Nanobody variants against a PqqD family chaperone

An aspartate on one of the target's helices stood out at this site, meeting the starting nanobody's CDR1 through both backbone and side chains. Nearby lay a partly nonpolar surface formed by helices and strands. The target was a lasso peptide biosynthesis PqqD family chaperone from Gammaproteobacteria, possibly a single domain of it.

Target sequence: MSELTLDCKLRRKPDQIFTDMDGDTVMMVPETGNYFGISGTGSRIWELLEAPQSITDIVEQICNEYEVTEQQCQQDTLSFCQSLVDNQLVDIQS

Starting nanobody: QVQLQESGGGVVGPGGSLRLACAFSGRTLTLAAIAWFRQTPGEERDFVAAISLGSGRTSYGDFVEGRFTITRDNAKNTVNLQMNFLKPEDTADYYCAAGYFYRPTDDYDYWGQGTQVTVSS

Here is the predicted structure of the unmutated complex.
């Protein structure tokens, strides 16, 4: 269950506090007041996850927007999304 | 897989300067940041500096006190740490790290092997 596949659907957890700062996404942890950031392609993936998205759909969108091979896009998107799940920022949809 | 290779470490007198470099490669599409940390034996790693791979925003650990500058050379996939006015207290192993998140904590996703900086008194 912890390892993602291309057909897994993800969505941002509700009540995330974040803002755009020159293409970086700056997030705040409400419990601690600490901040961290996502940037570049990761910020775009974060935007897409406002709605439920399969990793296949995310890969298709990123490949259309960035100059990358499909294999690189798949691999990098899987790794990033796994990090989002591991950091409890997104939910896996049923 | 992200590969990180540090270079530029060495021995310098107090008040001297060194320039560290971190070359990064591999699966870098979704990385948010490159950071530098330092560690002395028996101590926790200290945050030195980070740079956003998107905006280029930078942050520094409090002990840096304006003496170090982190920069990115986009053409070479390299991040540099210019270290000026070095003190004996700056003696440590310096590690480059890469992560999917920009943060001042040491929970980055990928780490280099380190480069030794020694400031002899």
């Amino acid at each position: 269950m912890s390892e993602l596949t291309l057909d897994c659907k993800l969505r941002r957890k509700p009540d995330q506090i974040f803002t755009d700062m020159d293409g970086d996404t700056v997030m705040m942890v409400p419990e601690t007041g600490n901040y961290f950031g996502i940037s570049g392609t990761g910020s775009r993936i974060w935007e897409l996850l406002e709605a439920p998205q399969s990793i296949t759909d995310i890969v298709e969108q990123i490949c259309n927007e960035y100059e990358v091979t499909e294999q690189q896009c798949q691999q990098d998107t899987l790794s990033f999304c796994q990090s989002l799940v591991d950091n409890q920022l997104v939910d896996i949809q049923s | 897989q992200v590969q990180l290779q540090e270079s530029g470490g060495g021995v310098v007198g107090p008040g001297g300067s060194l320039r560290l470099a971190c070359a990064f490669s591999g699966r870098t599409l979704t990385l948010a940041a490159i950071a530098w940390f330092r560690q002395t034996p028996g101590e926790e790693r200290d945050f030195v500096a980070a740079i956003s791979l998107g905006s280029g925003r930078t942050s520094y650990g409090d002990f840096v006190e304006g003496r170090f500058t982190i920069t990115r050379d986009n053409a070479k996939n390299t991040v540099n740490l210019q270290m000026n006015f070095l003190k004996p207290e700056d003696t440590a192993d310096y590690y480059c790290a890469a992560g999917y998140f920009y943060r001042p904590t040491d929970d980055y996703d990928y780490w280099g092997q380190g480069t030794q900086v020694t400031v002899s008194s």

All structures and outcomes here were computed, and none was measured. Each variant was made from, and compared with, the best design so far, called the template. Mutated positions belong to the binder and are numbered sequentially, not by an antibody scheme.

1. The variant combined L to V at position 29, R to F at 57, Y to L at 100 and D to N at 109. L29 had touched target T41, V68 and D76, R57 had formed a salt bridge with target D22, and Y100 had rested on target S79, F80 and S83. Predicted binding was far weaker. V29 no longer reached V68, L100 lost S83 and the salt bridge vanished, so the cost may have been spread across the loops.

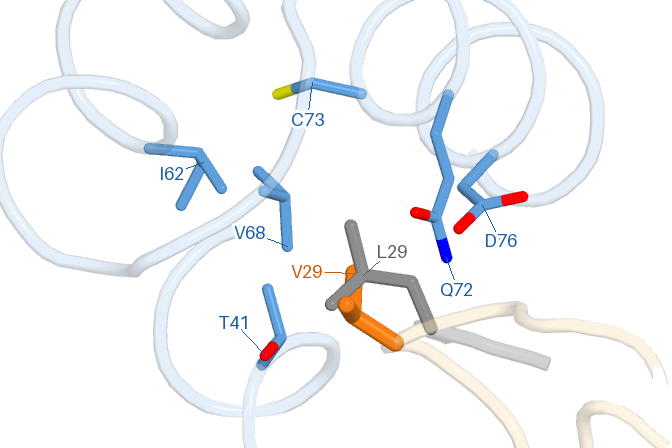
L to V at position 29 near target T41, V68 and D76, with the old side chain gray, the new one orange and target residues blue. Here and below, any dashes link polar atoms that lie close in one sampled model; the text counts only contacts that most of the models share.

2. The mutations were T to H at position 28, G to S at 54, G to A at 99 and T to G at 105. Only G54 had a firm contact, a backbone hydrogen bond to target S39. Predicted affinity fell sharply. The complex could not be modelled reliably, leaving the cause unknown.

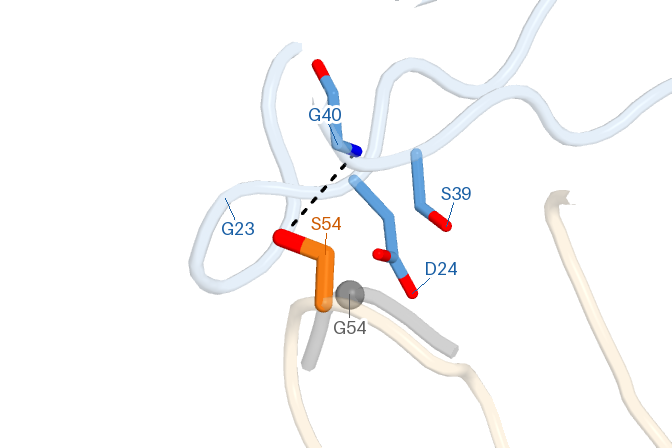
G to S at position 54, beside target D24 and S39.

3. G to S at position 54 was paired with I to M at 34, which lay outside the interface. The variant was predicted to bind worse. S54 leaned on target S39 without glycine's hydrogen bond, and binder S55 lost its backbone bond to target D24. A side chain may crowd this CDR2 turn.

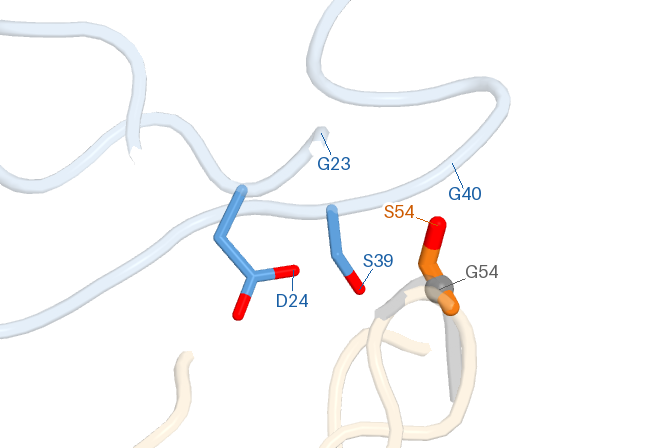
G to S at position 54, with target G23, D24, S39 and G40.

4. F to S at position 101 came with D to G at the noncontacting position 106. F101 in CDR3 had covered target F36, I38, S83, L84, N87 and L89. This was a much poorer predicted binder. S101 kept only F36, probably being too small and polar for this largely hydrophobic patch.

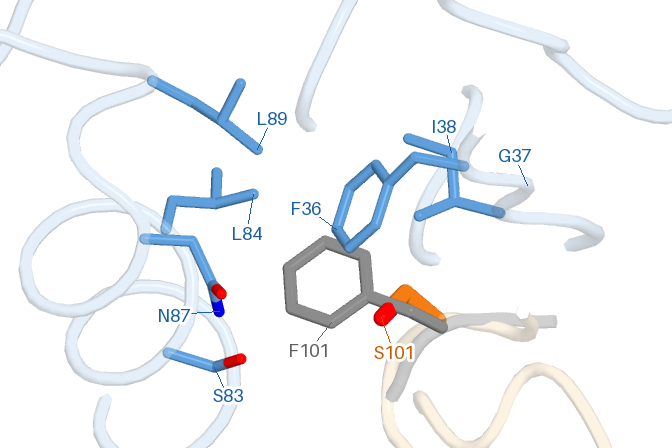
F to S at position 101, facing target F36, I38 and L89.

5. The variant carried T to I at position 28, S to T at 52, R to Y at 57 and F to W at 101. T28 had grazed target D76, S52 had hydrogen bonded to target D24, and R57 and F101 had held their salt bridge and patch. It was far inferior by the score. W101 covered most of the patch, but Y57 could not replace the charge pair, and binder T30 lost target D76. Either loss could have mattered.

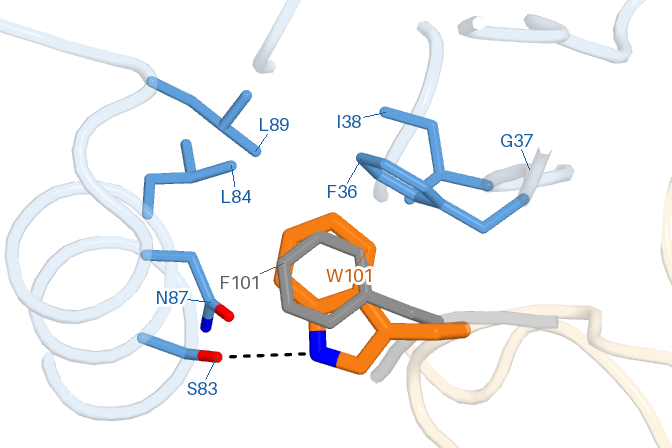
F to W at position 101, among target F36, S83 and L84.

6. R to W at position 27 joined Y to I at 100, Y to N at 102 and R to Y at 103. R27 and R103 had hydrogen bonded to target Q75 and N87 respectively, Y100 had lain along a helix, and Y102 had paired backbones with target G37. Predicted binding weakened. N102 kept that pairing, but both arginine bonds disappeared and I100 touched only target F80, plausibly outweighing new bonds elsewhere.

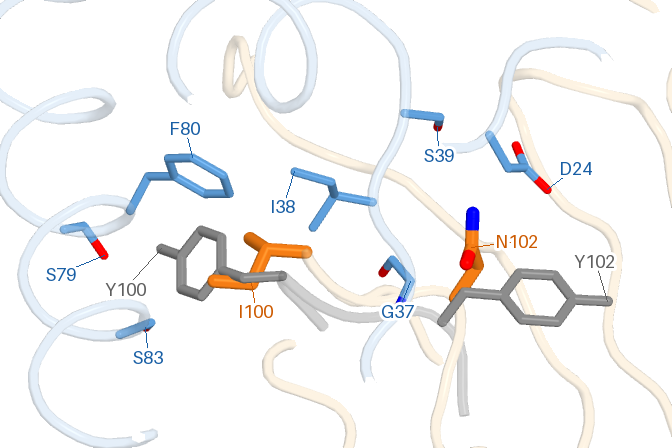
Y to I at position 100 and Y to N at 102, near target G37 and F80.

7. The mutations were R to H at position 27, T to I at 30, S to D at 52 and S to T at 55. R27 had touched target Q75 and D76, T30 had bonded to the D76 backbone, and both serines had bonded to target D24. The variant was predicted to bind far worse. H27 stayed engaged, but I30 had no hydroxyl to donate and T55 only brushed D24. D52 put a negative charge beside D24, where repulsion was likely.

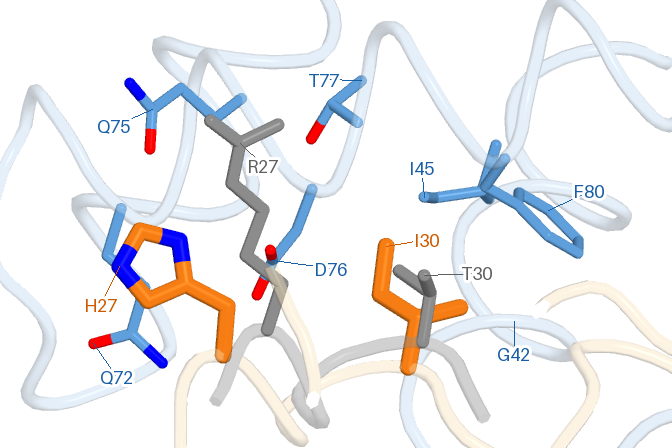
T to I at position 30 and R to H at 27, near target Q75, D76 and F80.

8. G to A at position 26, which had skimmed target Q72, accompanied R to Y at 103, which had contacted target F36 and N87. Predicted affinity dropped steeply. Y103 kept F36 but lost the bond to N87, while binder R27 and T30 lost contacts with target D76. Either loop could have been responsible.

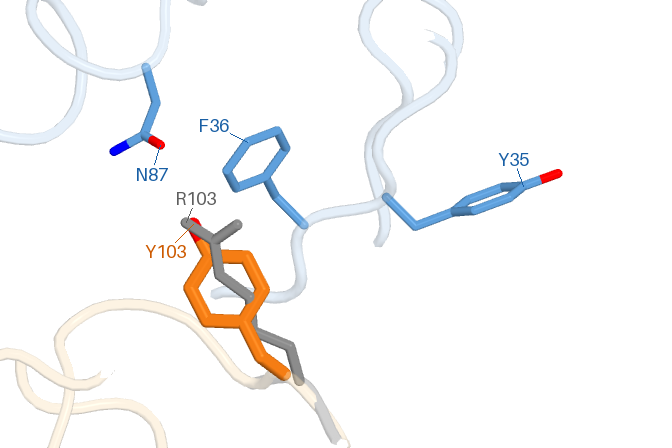
R to Y at position 103, beside target F36 and N87.

9. The variant had R to E at position 27, L to I at 29, L to Y at 31 and L to M at 53. R27 and L29 had both lain against target D76, while the other leucines had grazed target S39. It was a poorer predicted binder. I29 preserved leucine's contacts, but E27 left target Q75 and D76, perhaps repelled by the aspartate.

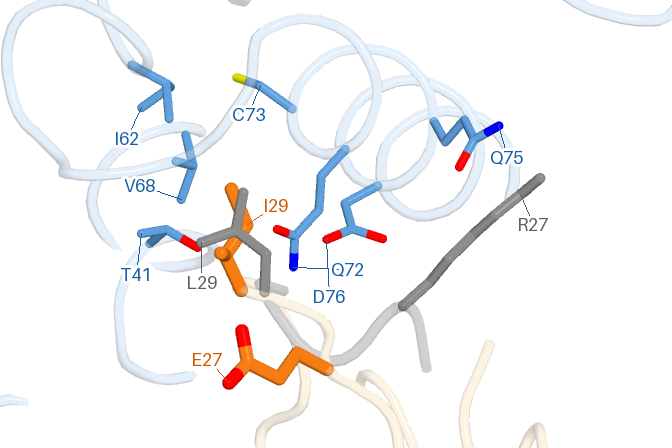
L to I at position 29 and R to E at 27, near target V68, Q75 and D76.

10. L to F at position 29, S to D at 52, S to L at 55 and Y to M at 102 were combined. The old residues had hydrogen bonded to target T41, D76, D24 and G37. Predicted binding was much weaker. No dependable binding geometry emerged, so charge repulsion from D52 was only one possible cause.

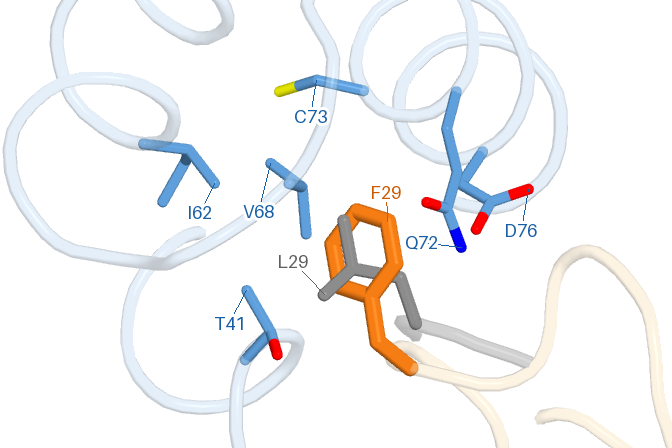
L to F at position 29, near target T41, I62 and V68.

11. G to A at position 54, next to target S39, was combined with F to S at 101, on the hydrophobic patch. The variant was markedly inferior by the score. A54 kept the backbone bond to S39, but S101 again touched only target F36. As in variant 4, uncovering the patch was the likely cost.

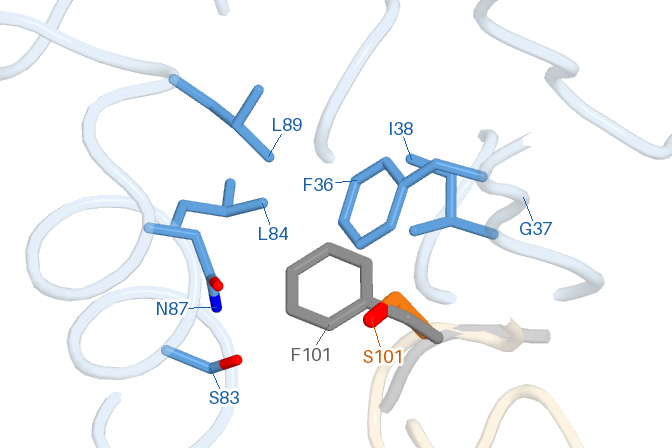
F to S at position 101, with target F36, L84 and L89.

12. The mutations were R to I at position 27, L to T at 29, R to E at 57 and D to S at 109. The old residues had met target Q75, V68, D22 and, faintly, S83, respectively. Predicted affinity fell. T29 added hydrogen bonds to target T41 and D76 but lost V68, and E57 made no lasting contact. The added bonds apparently could not offset lost packing and charge pairing.

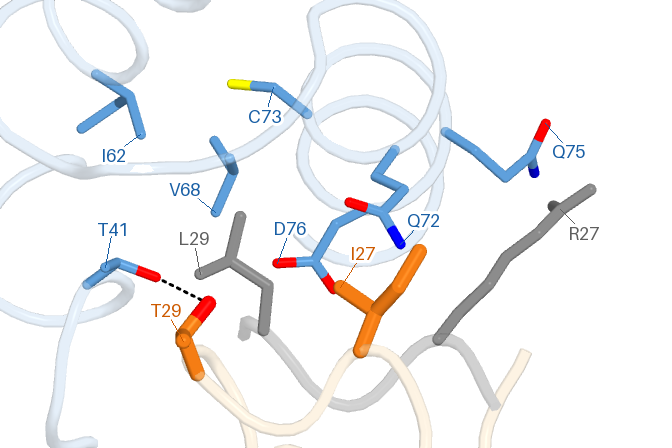
L to T at position 29 and R to I at 27, near target T41, Q72 and D76.

13. T to H at position 30 was paired with S to L at 52. T30 had touched target T41, D76 and F80, and S52 had bonded to target D24. The variant was predicted to bind better and became the template. H30 hydrogen bonded to target T41 and T77 and reached I45, while L52 rested against target D24 and S39. Both larger side chains may have filled spare room, though their contributions could not be separated.

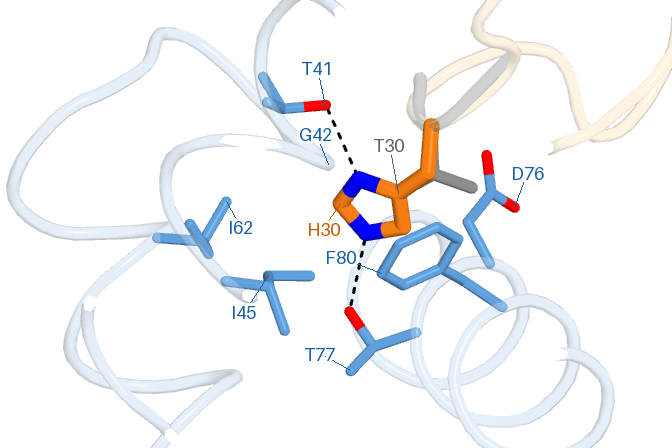
T to H at position 30, among target T41, I45, T77 and F80.

14. The variant added A to Q at position 32, F to L at 101, P to T at 104 and T to D at 105. A32 had touched target I38 and F101 the hydrophobic patch, while the others had little or no contact. Predicted affinity rose, and these mutations were carried forward too. Q32 kept I38 and bonded to the target S39 backbone, a possible source of the gain. L101 covered less than phenylalanine but retained target F36, N87 and L89, suggesting that a ring was not essential.

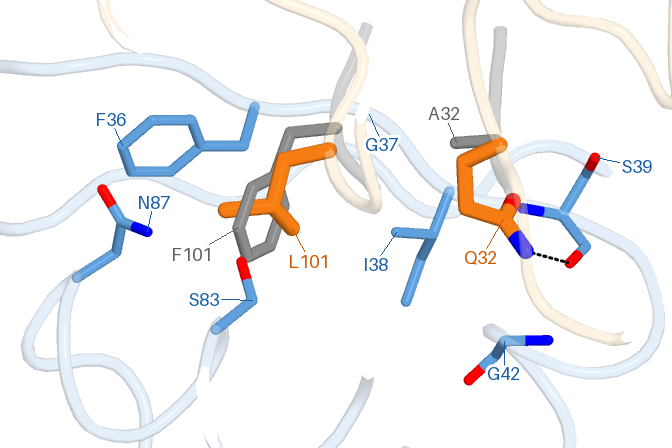
F to L at position 101 and A to Q at 32, near target F36, I38 and S39.

15. L to W at position 29 came with L to I at 52. In this template, L29 had packed against target V68, C73 and D76, and L52 against target D24, I38 and S39. Predicted binding was far weaker. W29 reached target I62 and Y66 but lost the backbone bonds to T41 and D76, and I52 kept only D24. The bulky indole may have displaced CDR1.

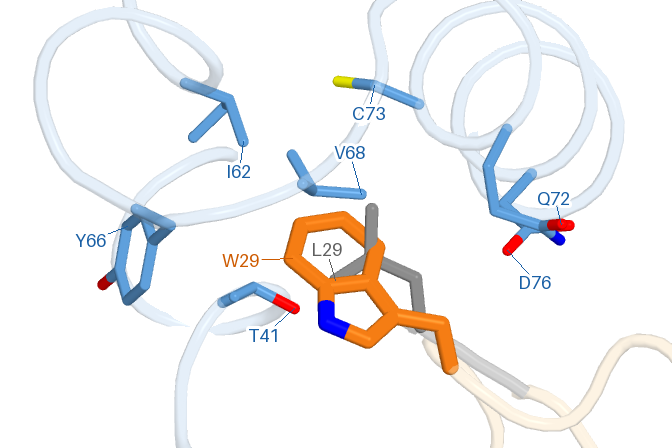
L to W at position 29, among target I62, Y66 and V68.

16. L to T at position 29 was combined with Y to M at 100. L29 had sat against target V68 and C73, and Y100 against target S79, F80 and S83. This was a much poorer predicted binder. T29 bonded to target Q72 and D76 but left its nonpolar partners, M100 lost F80, and binder H30 lost target T41. Reduced hydrophobic packing probably contributed.

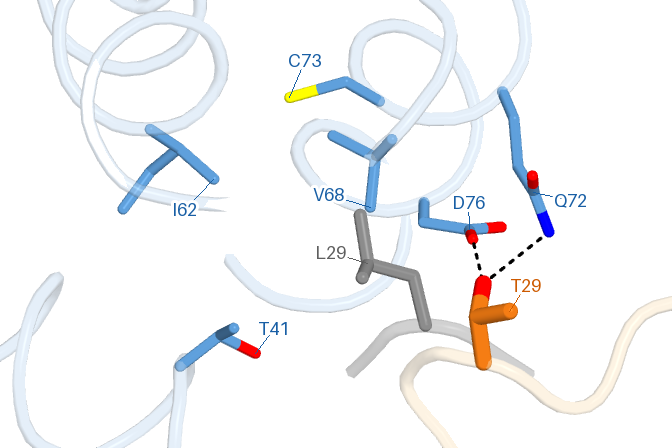
L to T at position 29, near target V68, Q72 and D76.

The best design was variant 14, which included the mutations of variant 13. It had a confidently modelled interface and was predicted to bind far better than the start.

Final nanobody: QVQLQESGGGVVGPGGSLRLACAFSGRTLHLQAIAWFRQTPGEERDFVAAILLGSGRTSYGDFVEGRFTITRDNAKNTVNLQMNFLKPEDTADYYCAAGYLYRTDDDYDYWGQGTQVTVSS

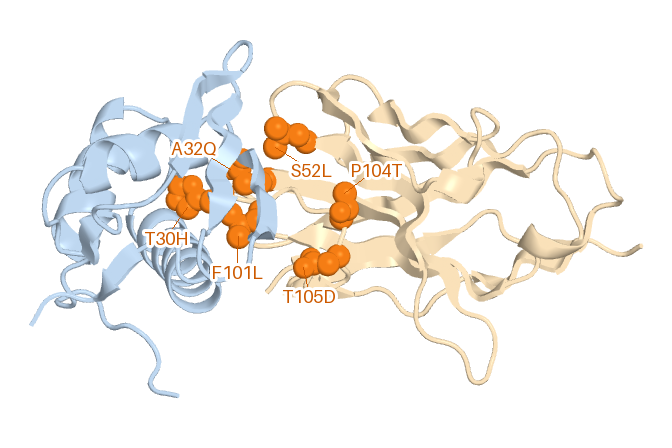
The final complex, with the target pale blue, the binder pale orange and side chains differing from the start as orange spheres.

Mutations always came in groups, so preferences at single positions remain inferences. In CDR1, the predictions favored R27 beside target Q75 and D76, and L29 against target V68 and C73 with its backbone bonded to T41 and D76. They also favored a hydrogen-bonding ring, H30, between target T41, T77 and F80, and a polar Q32 reaching the target S39 backbone.

In CDR2, they favored L52 against target I38, glycine at 54, and S55 and R57 as polar and positive partners for target D24. In CDR3, they favored Y100 on target F80, a hydrophobic residue such as leucine at 101 against target F36 and L89, backbone pairing of 102 with target G37, and R103 bonded to target N87.

The predictions argued against acidic side chains at binder positions 27, 52 and 57, near the target's aspartates, and against serine at 101, aromatic or smaller residues at 29, and giving up Y100 or R103.